Mutating an antibody Fv against the PknB PASTA domain

The target is a PASTA domain of the probable serine/threonine-protein kinase PknB from Bifidobacterium longum.

Target sequence: GPQSTQVPDVKERSQEEARSILESAGFKVNAAVKTEDSADIAKDMVTKTDPAAGQSVPKGTTITIYVSS

Starting antibody, numbered sequentially along each chain: VH: EVQLVQSGAEVKKPGESLKISCKGSGYTFTNYYIGWVRQMPGKGLEWMGYIYPSDSDTRYSEKFKVQVTISADKSISTAYLQWSSLKASDTAMYYCARRRIGPSASRALDVWGQGTLVTVSS VL: DIVMTQTPLSLSVTPGQPASISCRSSQSLYLQYGINDLHWYLQKPGQSPQLLIYENLFRYSGVPDRFSGSGSGTDFTLKISRVEAEDVGVYYCMQTRQMPYTFGQGTKVEIK

Computed backbone of the complex, before any changes:
Amino acid sequence: GPQSTQVPDVKERSQEEARSILESAGFKVNAAVKTEDSADIAKDMVTKTDPAAGQSVPKGTTITIYVSS
Amino acid sequence: EVQLVQSGAEVKKPGESLKISCKGSGYTFTNYYIGWVRQMPGKGLEWMGYIYPSDSDTRYSEKFKVQVTISADKSISTAYLQWSSLKASDTAMYYCARRRIGPSASRALDVWGQGTLVTVSS
Amino acid sequence: DIVMTQTPLSLSVTPGQPASISCRSSQSLYLQYGINDLHWYLQKPGQSPQLLIYENLFRYSGVPDRFSGSGSGTDFTLKISRVEAEDVGVYYCMQTRQMPYTFGQGTKVEIK
Repeated sequence: GPQSTQVPDVKERSQEEARSILESAGFKVNAAVKTEDSADIAKDMVTKTDPAAGQSVPKGTTITIYVSS
Repeated sequence: EVQLVQSGAEVKKPGESLKISCKGSGYTFTNYYIGWVRQMPGKGLEWMGYIYPSDSDTRYSEKFKVQVTISADKSISTAYLQWSSLKASDTAMYYCARRRIGPSASRALDVWGQGTLVTVSS
Repeated sequence: DIVMTQTPLSLSVTPGQPASISCRSSQSLYLQYGINDLHWYLQKPGQSPQLLIYENLFRYSGVPDRFSGSGSGTDFTLKISRVEAEDVGVYYCMQTRQMPYTFGQGTKVEIK
């Protein structure tokens, strides 16, 4: 099966930056982003991913980006 | 609107002290380093150093380490660049600029002040 | 220190034509995931520098899409697909891979 690699930490990046970084690391990225409230992160900036940063998952895994609303 | 507003132009004589300021507004001041960049007349850009205002962690280019002091007062969102004894060779435009903190953050200087012209002449 | 070398040092361009500026570093600026710690700035006449491209890949907010960065490692290019009058000024590359941070010597772009 595909080799596993860690999900890069893209917290506080823009969607465009996060997508570029995640794709360069060998992942697919969901076209649709999800939102969540965050007191610490500026509106529209990435709050987290699913799978989470640091998790080891197979290359080609689709990552969902969450942004602050 | 995110802004860095610098203190006004200065005309000084050699041997005088000087402290110029850079005030941030429109953003969380303690989420950014403040860096200082020198531009001598007709010349390019030189990075001088930066400060992290939250804990006053300060880093200097070796060229400038003994020539200037970088400081900040986070309670008024202001960074400073100061000389204890100016030389004619300190005549230049001085810019402040911010850089986001964080391990995944870009290290670019994204917002710049308008510059402070310092003229040192006999 | 990492030495940043820009070519050309001066460039005269007919409006509407493309322009390219090279920046080479004495050491690799590659960080990870396609990111290089190399940034491009424009200083318009009488103004402070403004960020155009960061990490060689990303346009800063408000920067027109005629500006793009390419290259990796030690060899980088800023491209302007169609030069406009408002693009005149001095362009600088800057590395933030290691301290002291250093700039290229600048490329002056003029309209002929």

All structures and outcomes here are computed predictions, and none has been checked by experiment.

1. Q: What does Arg107Tyr, in the heavy chain's CDR-H3, do to the starting design? A: The variant ranks just as poorly as the start, which remains the baseline, the best design so far. The antibody has no reliable placement on the target with either the positive side chain or the aromatic one, so there are no contacts to compare.

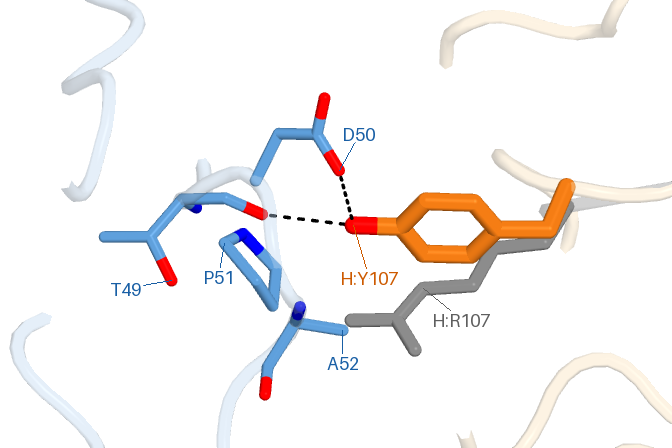
Heavy Arg107Tyr, with the old binder laid onto the new pose, shows the old side chain in gray, the new one in orange and target Thr49, Asp50, Pro51 and Ala52 in blue. The close-ups each come from a single predicted structure, whose polar contacts are dashed; a bond that most other predictions lack is treated as absent in the text.

2. Q: What happens when heavy Ala105Tyr puts a large ring in CDR-H3? A: The ranking stays equally low, and the baseline stands. Tyrosine offers much more surface than alanine, but how the antibody sits on the target remains uncertain.

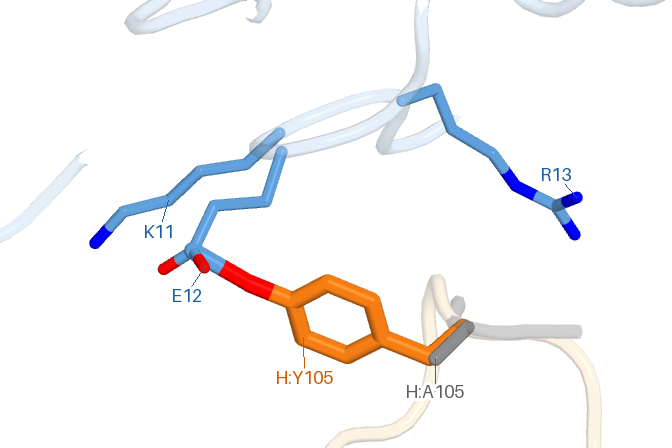
Heavy Ala105Tyr is shown with target Lys11, Glu12 and Arg13.

3. Q: How does light Phe58Asn, in CDR-L2, fare? A: It fares as poorly as the baseline and is set aside. Exchanging an aromatic ring for a small polar amide leaves the complex without a settled arrangement.

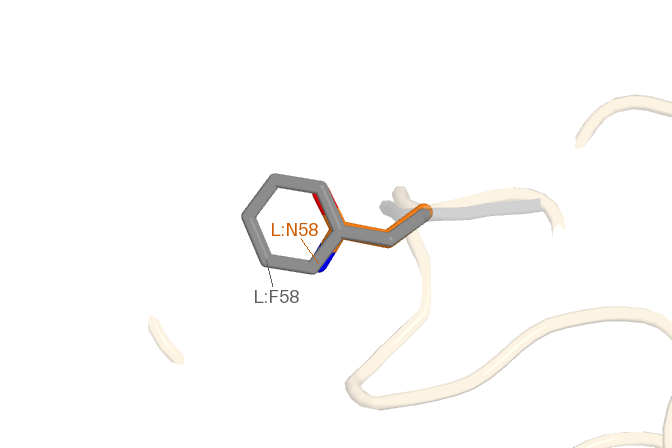
Light Phe58Asn is shown with the old binder laid onto the new pose and no target residue close enough to draw.

4. Q: What about the neighboring mutation, light Leu57Asn? A: The poor ranking is unchanged, and so is the baseline. Neither hydrophobic leucine nor polar asparagine at this CDR-L2 position yields an interface that can be trusted.

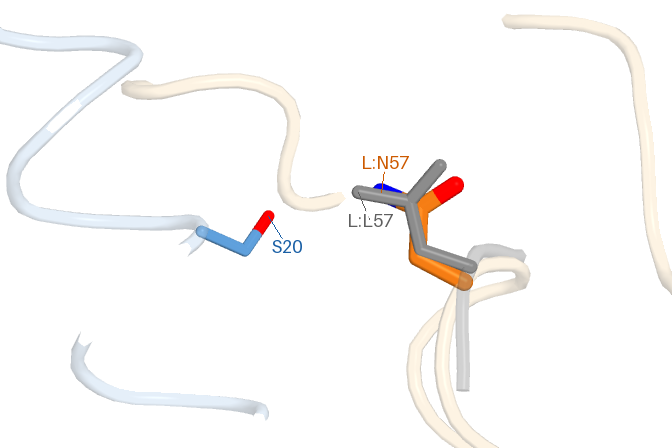
Light Leu57Asn is shown with target Ser20.

5. Q: What is the effect of heavy Asn31Arg, in CDR-H1? A: The mutation is predicted to boost binding, and this variant becomes the baseline. The antibody now takes a defined position, with heavy Arg31 forming a salt bridge to Glu12 in a target loop. A long, positive side chain reaching this acidic residue plausibly helps settle the complex.

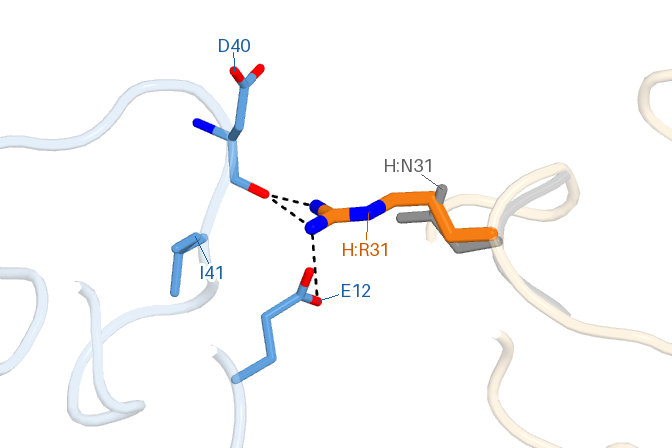
Heavy Asn31Arg is shown with target Glu12, Asp40 and Ile41.

6. Q: How does light Met99Glu, which puts a negative charge in CDR-L3, compare with the new baseline? A: It ranks higher and is carried forward. Neither methionine nor glutamate makes a consistent contact with the target, so the contacts do not explain the gain.

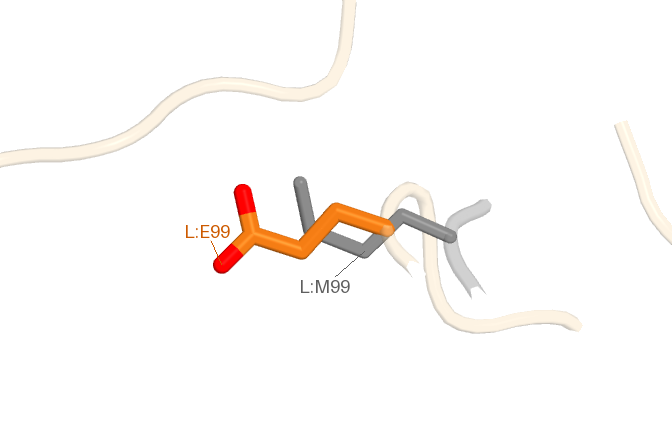
Light Met99Glu is shown with no target residue close enough to draw.

7. Q: What happens when heavy Arg31Asn restores the original CDR-H1 residue? A: The predicted effect is negative, so arginine stays. In the baseline it forms a salt bridge with target Glu12 and a hydrogen bond to the backbone of target Asp40. The shorter, neutral asparagine keeps no lasting contact, suggesting that reach and charge matter here even with light Glu99 present.

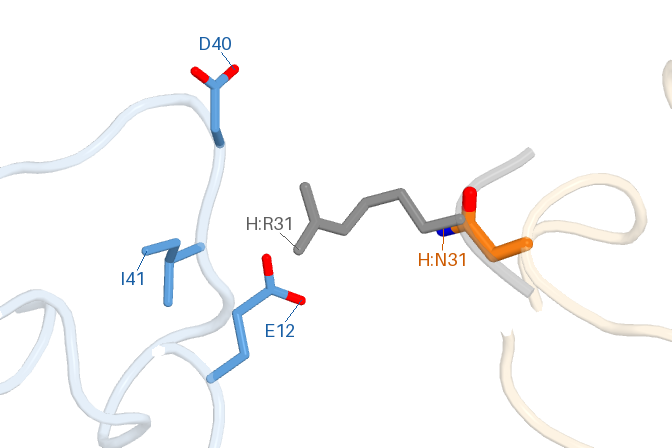
Heavy Arg31Asn is shown with target Glu12, Asp40 and Ile41.

8. Q: What does light Leu57Lys do in CDR-L2? A: The variant ranks slightly higher and becomes the baseline. Leucine only grazes target Ser20, whereas lysine forms hydrogen bonds to Ser20 and Ser24, a turn apart on the target helix. A flexible side chain ending in an amino group probably suits these hydroxyls better, though the benefit is small.

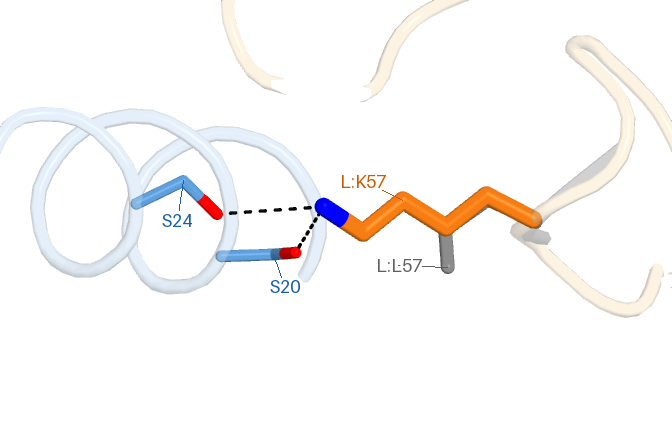
Light Leu57Lys is shown with target Ser20 and Ser24.

9. Q: How does heavy Arg100Lys, exchanging one positive residue for another in CDR-H3, fare? A: It ranks about level with the baseline and is not adopted. Arginine forms a salt bridge with target Glu17 but also lies near the positive target Arg13, while lysine has no regular partner. Elsewhere, heavy Ser104 loses its hydrogen bond to the backbone of target Lys11, and light Glu55 comes near the similarly charged target Glu17. Relief from the repulsion with Arg13 may offset these costs.

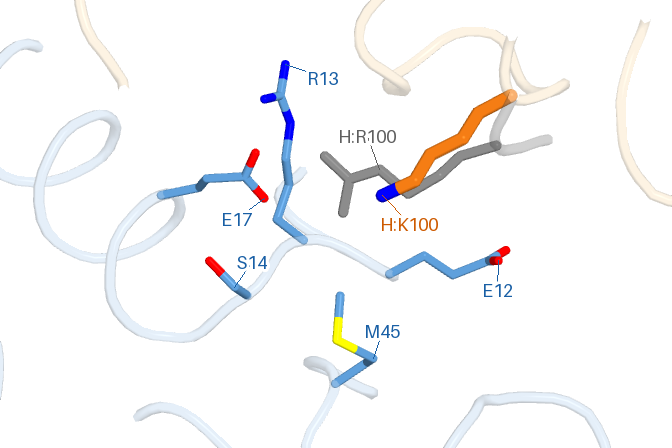
Heavy Arg100Lys is shown with target Glu12, Arg13, Ser14, Glu17 and Met45.

10. Q: With light Lys57 now in place, what does heavy Arg31Asn do? A: It is again predicted to diminish binding, and the baseline holds. Asparagine gives up the salt bridge to target Glu12, along with the packing and backbone hydrogen bond at target Asp40. Among other shifts, heavy Arg100 trades target Glu17 for Glu12, and light Lys57 loses its hydrogen bond to target Ser24. The rearrangement apparently does not make up for the missing arginine.

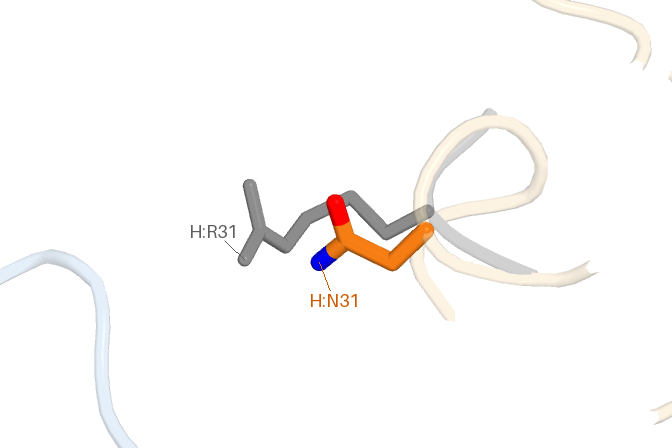
Heavy Arg31Asn is shown with the old binder laid onto the new pose and no target residue close enough to draw.

11. Q: What follows from adding a hydroxyl to CDR-H3 with heavy Ala105Ser? A: The variant ranks lower, so alanine stays. Alanine just brushes target Arg13, and serine brushes Glu12 as well without gaining a hydrogen bond. Heavy Arg100 switches from target Glu17 to Glu12, heavy Ser104 rests against target Asp9, and target Ser24 exchanges its hydrogen bond with light Lys57 for a backbone hydrogen bond involving light Tyr33. An unpartnered hydroxyl may carry a cost, but the contacts give no clear cause.

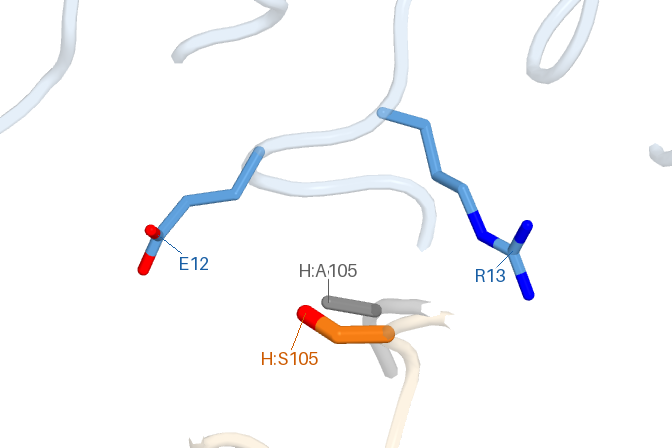
Heavy Ala105Ser is shown with target Glu12 and Arg13.

12. Q: What is the effect of light Phe58Gln, in CDR-L2? A: The predicted effect is strongly negative, and the mutation is dropped. Phenylalanine lies against Glu17 and Ser20 on the target helix, and with glutamine the antibody can no longer be placed reliably. The broad, rigid ring likely supplies packing that a flexible amide cannot, even though these target residues are polar.

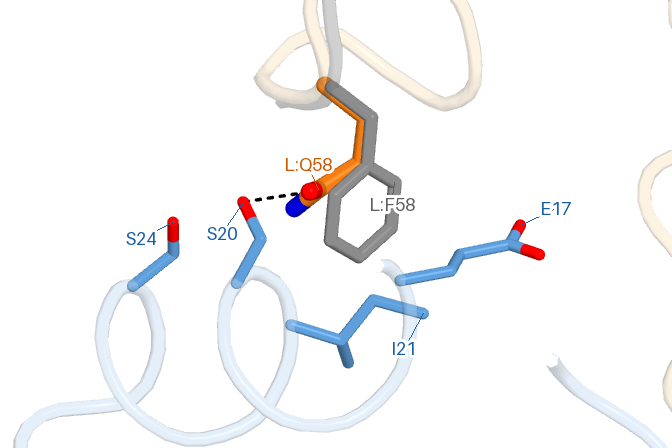
Light Phe58Gln is shown with target Glu17, Ser20, Ile21 and Ser24, with the old binder laid onto the new pose.

13. Q: How does heavy Ser106Asp, which adds a negative charge to CDR-H3, compare? A: It ranks far lower, leaving the baseline in place. Serine makes only glancing contact with target Arg13. Aspartate might seem a natural partner for that arginine, yet the whole arrangement becomes uncertain. Repulsion from target Glu12 and Glu17, or a change in the shape of CDR-H3, could be responsible.

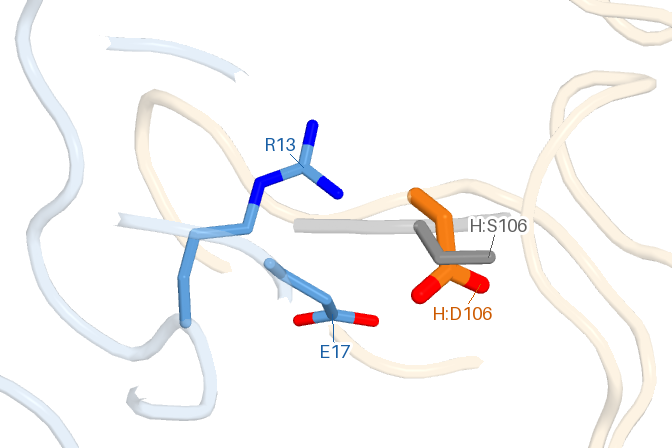
Heavy Ser106Asp is shown with target Arg13 and Glu17.

14. Q: What does aspartate do one position earlier, as heavy Ala105Asp? A: It is predicted to diminish binding greatly and is not kept. Alanine sits at the edge of target Arg13, while the aspartate variant has no dependable interface at all. A carboxylate is costly to remove from water, and the acidic residues around Arg13 may make this an unfavorable place for one.

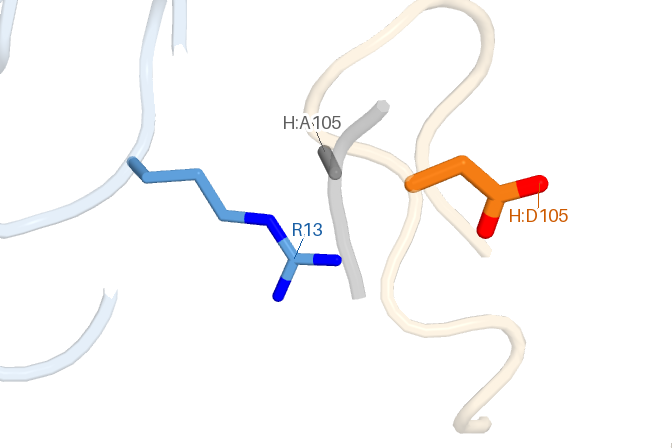
Heavy Ala105Asp is shown with target Arg13.

15. Q: What happens when light Tyr33Phe removes a hydroxyl from CDR-L1? A: The predicted effect is about neutral, and the baseline keeps tyrosine. Both rings nestle against target Pro8, Ile21 and Ala25, suggesting that this hydrophobic patch has little need of the hydroxyl. Elsewhere, heavy Arg31 gains a salt bridge with target Asp40, heavy Arg100 moves from target Glu17 to Glu12, and light Lys57 loses its bond to target Ser24. The latter shifts also occur in lower-ranking variants, so alone they are a poor guide to outcome.

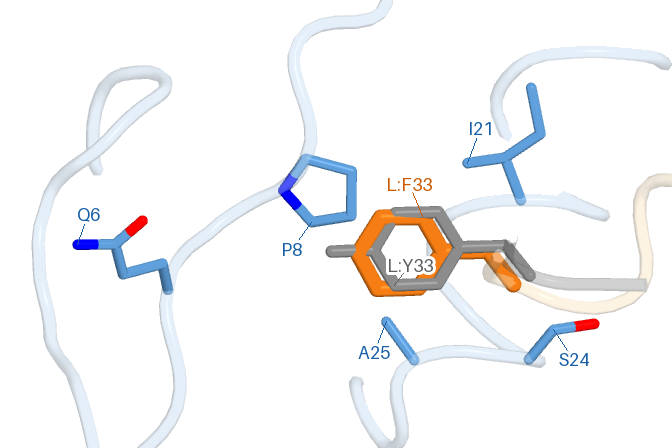
Light Tyr33Phe is shown with target Gln6, Pro8, Ile21, Ser24 and Ala25.

16. Q: How does heavy Tyr52Asn, in CDR-H2, fare? A: The predicted effect is positive, making this variant the baseline. Neither residue holds a contact with the target, but the interface shifts. Heavy Arg31 moves its salt bridge from target Glu12 to Asp40, and light Tyr33 gains a backbone hydrogen bond with target Ser24 as light Lys57 loses its bond there. Target Glu17 loses its salt bridge with heavy Arg100 and comes near the like charge of light Glu55. Removing the bulky ring may let the loops settle differently, though these mixed changes do not establish why it helps.

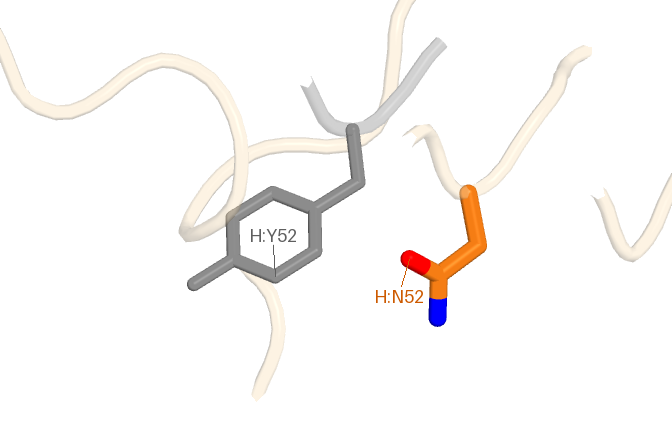
Heavy Tyr52Asn is shown with no target residue close enough to draw.

17. Q: What does heavy Ala105Tyr do on this baseline? A: The variant ranks lower and is set aside. Where alanine skims target Arg13, tyrosine presses against target Glu12 and forms a hydrogen bond to it. However, heavy Arg31 loses its salt bridge, hydrogen bond and packing with target Asp40. The ring may disturb the wider fit, consistent with serine and aspartate also faring worse than the smaller alanine.

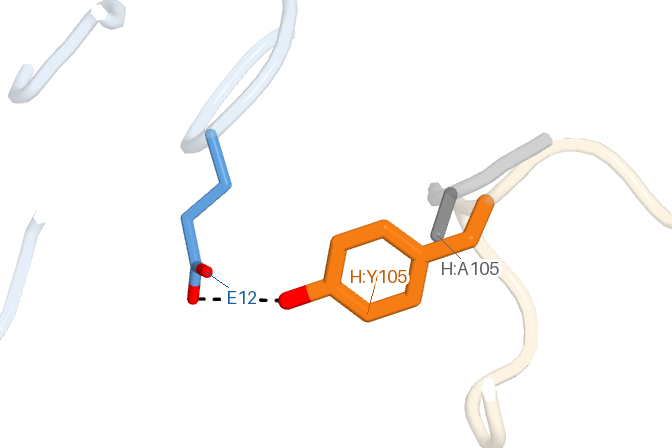
Heavy Ala105Tyr is shown with target Glu12.

18. Q: What is the effect of heavy Arg31Ser, in CDR-H1? A: The ranking hardly changes, and the baseline keeps arginine. Serine retains none of arginine's interactions with target Asp40, so the contacts do not explain the tie, and the loss of those interactions may not explain the Ala105Tyr result either. Arginine may matter most in the earlier baselines, where it pairs with target Glu12, or serine may simply be better tolerated than asparagine.

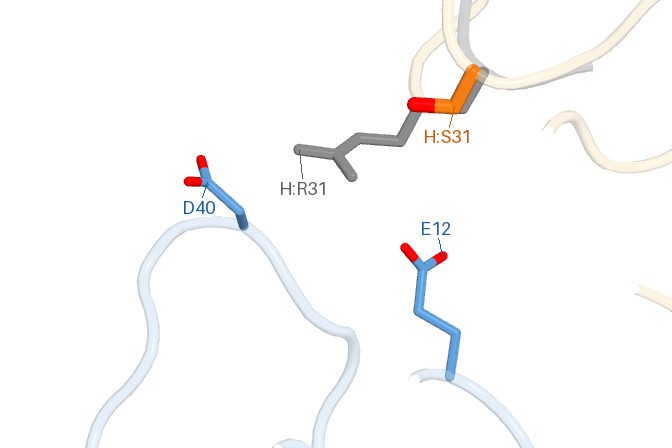
Heavy Arg31Ser is shown with target Glu12 and Asp40.

The best design overall is variant 16, which carries heavy Asn31Arg and Tyr52Asn with light Leu57Lys and Met99Glu. It ranks far higher than the start, and its interface is predicted with moderate confidence.

Final antibody: VH: EVQLVQSGAEVKKPGESLKISCKGSGYTFTRYYIGWVRQMPGKGLEWMGYINPSDSDTRYSEKFKVQVTISADKSISTAYLQWSSLKASDTAMYYCARRRIGPSASRALDVWGQGTLVTVSS VL: DIVMTQTPLSLSVTPGQPASISCRSSQSLYLQYGINDLHWYLQKPGQSPQLLIYENKFRYSGVPDRFSGSGSGTDFTLKISRVEAEDVGVYYCMQTRQEPYTFGQGTKVEIK

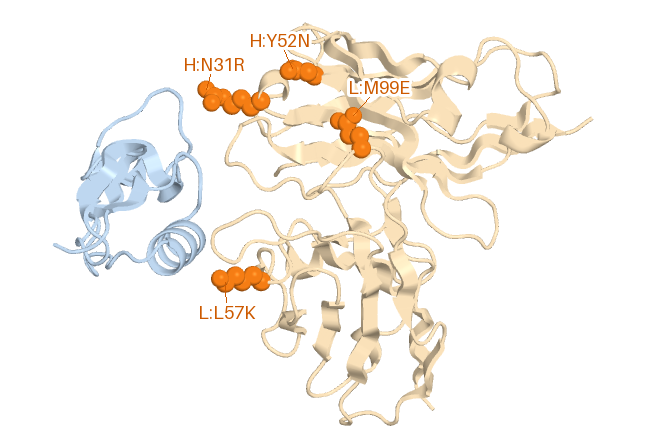
The whole final complex is shown with the target in pale blue, the binder in pale orange and the side chains that differ from the start as orange spheres.

The predictions favor a binder that covers the target helix with aromatic and hydrophobic side chains. Light Phe58, against target Glu16, Glu17 and Ser20, has the clearest case for a ring. Light position 33 accepts tyrosine or phenylalanine against target Pro8, Ile21 and Ala25. Light Ile35 also meets Ile21, and the light framework residue Tyr54 packs and hydrogen bonds with Glu17, though no variant tests either. At light position 57, lysine bonding to target Ser20 is slightly preferred to leucine.

On the target's loops, the modelled interface pairs opposite charges: heavy Arg31 with Asp40, heavy Arg100 with Glu12 and light Glu55 with Arg13. Heavy Ser104 adds packing against Asp9 and a backbone hydrogen bond with Arg13. Neither arginine appears indispensable, since heavy Ser31 and heavy Lys100 each tie with the baseline they are tried on. Light Glu99 and heavy Asn52 are favored without any steady contact of their own.

The predictions argue against glutamine at light position 58, a return to asparagine at heavy position 31, and larger or more polar replacements for heavy Ala105. They strongly disfavor aspartate at heavy position 105 or 106, despite the nearby positive charge of target Arg13.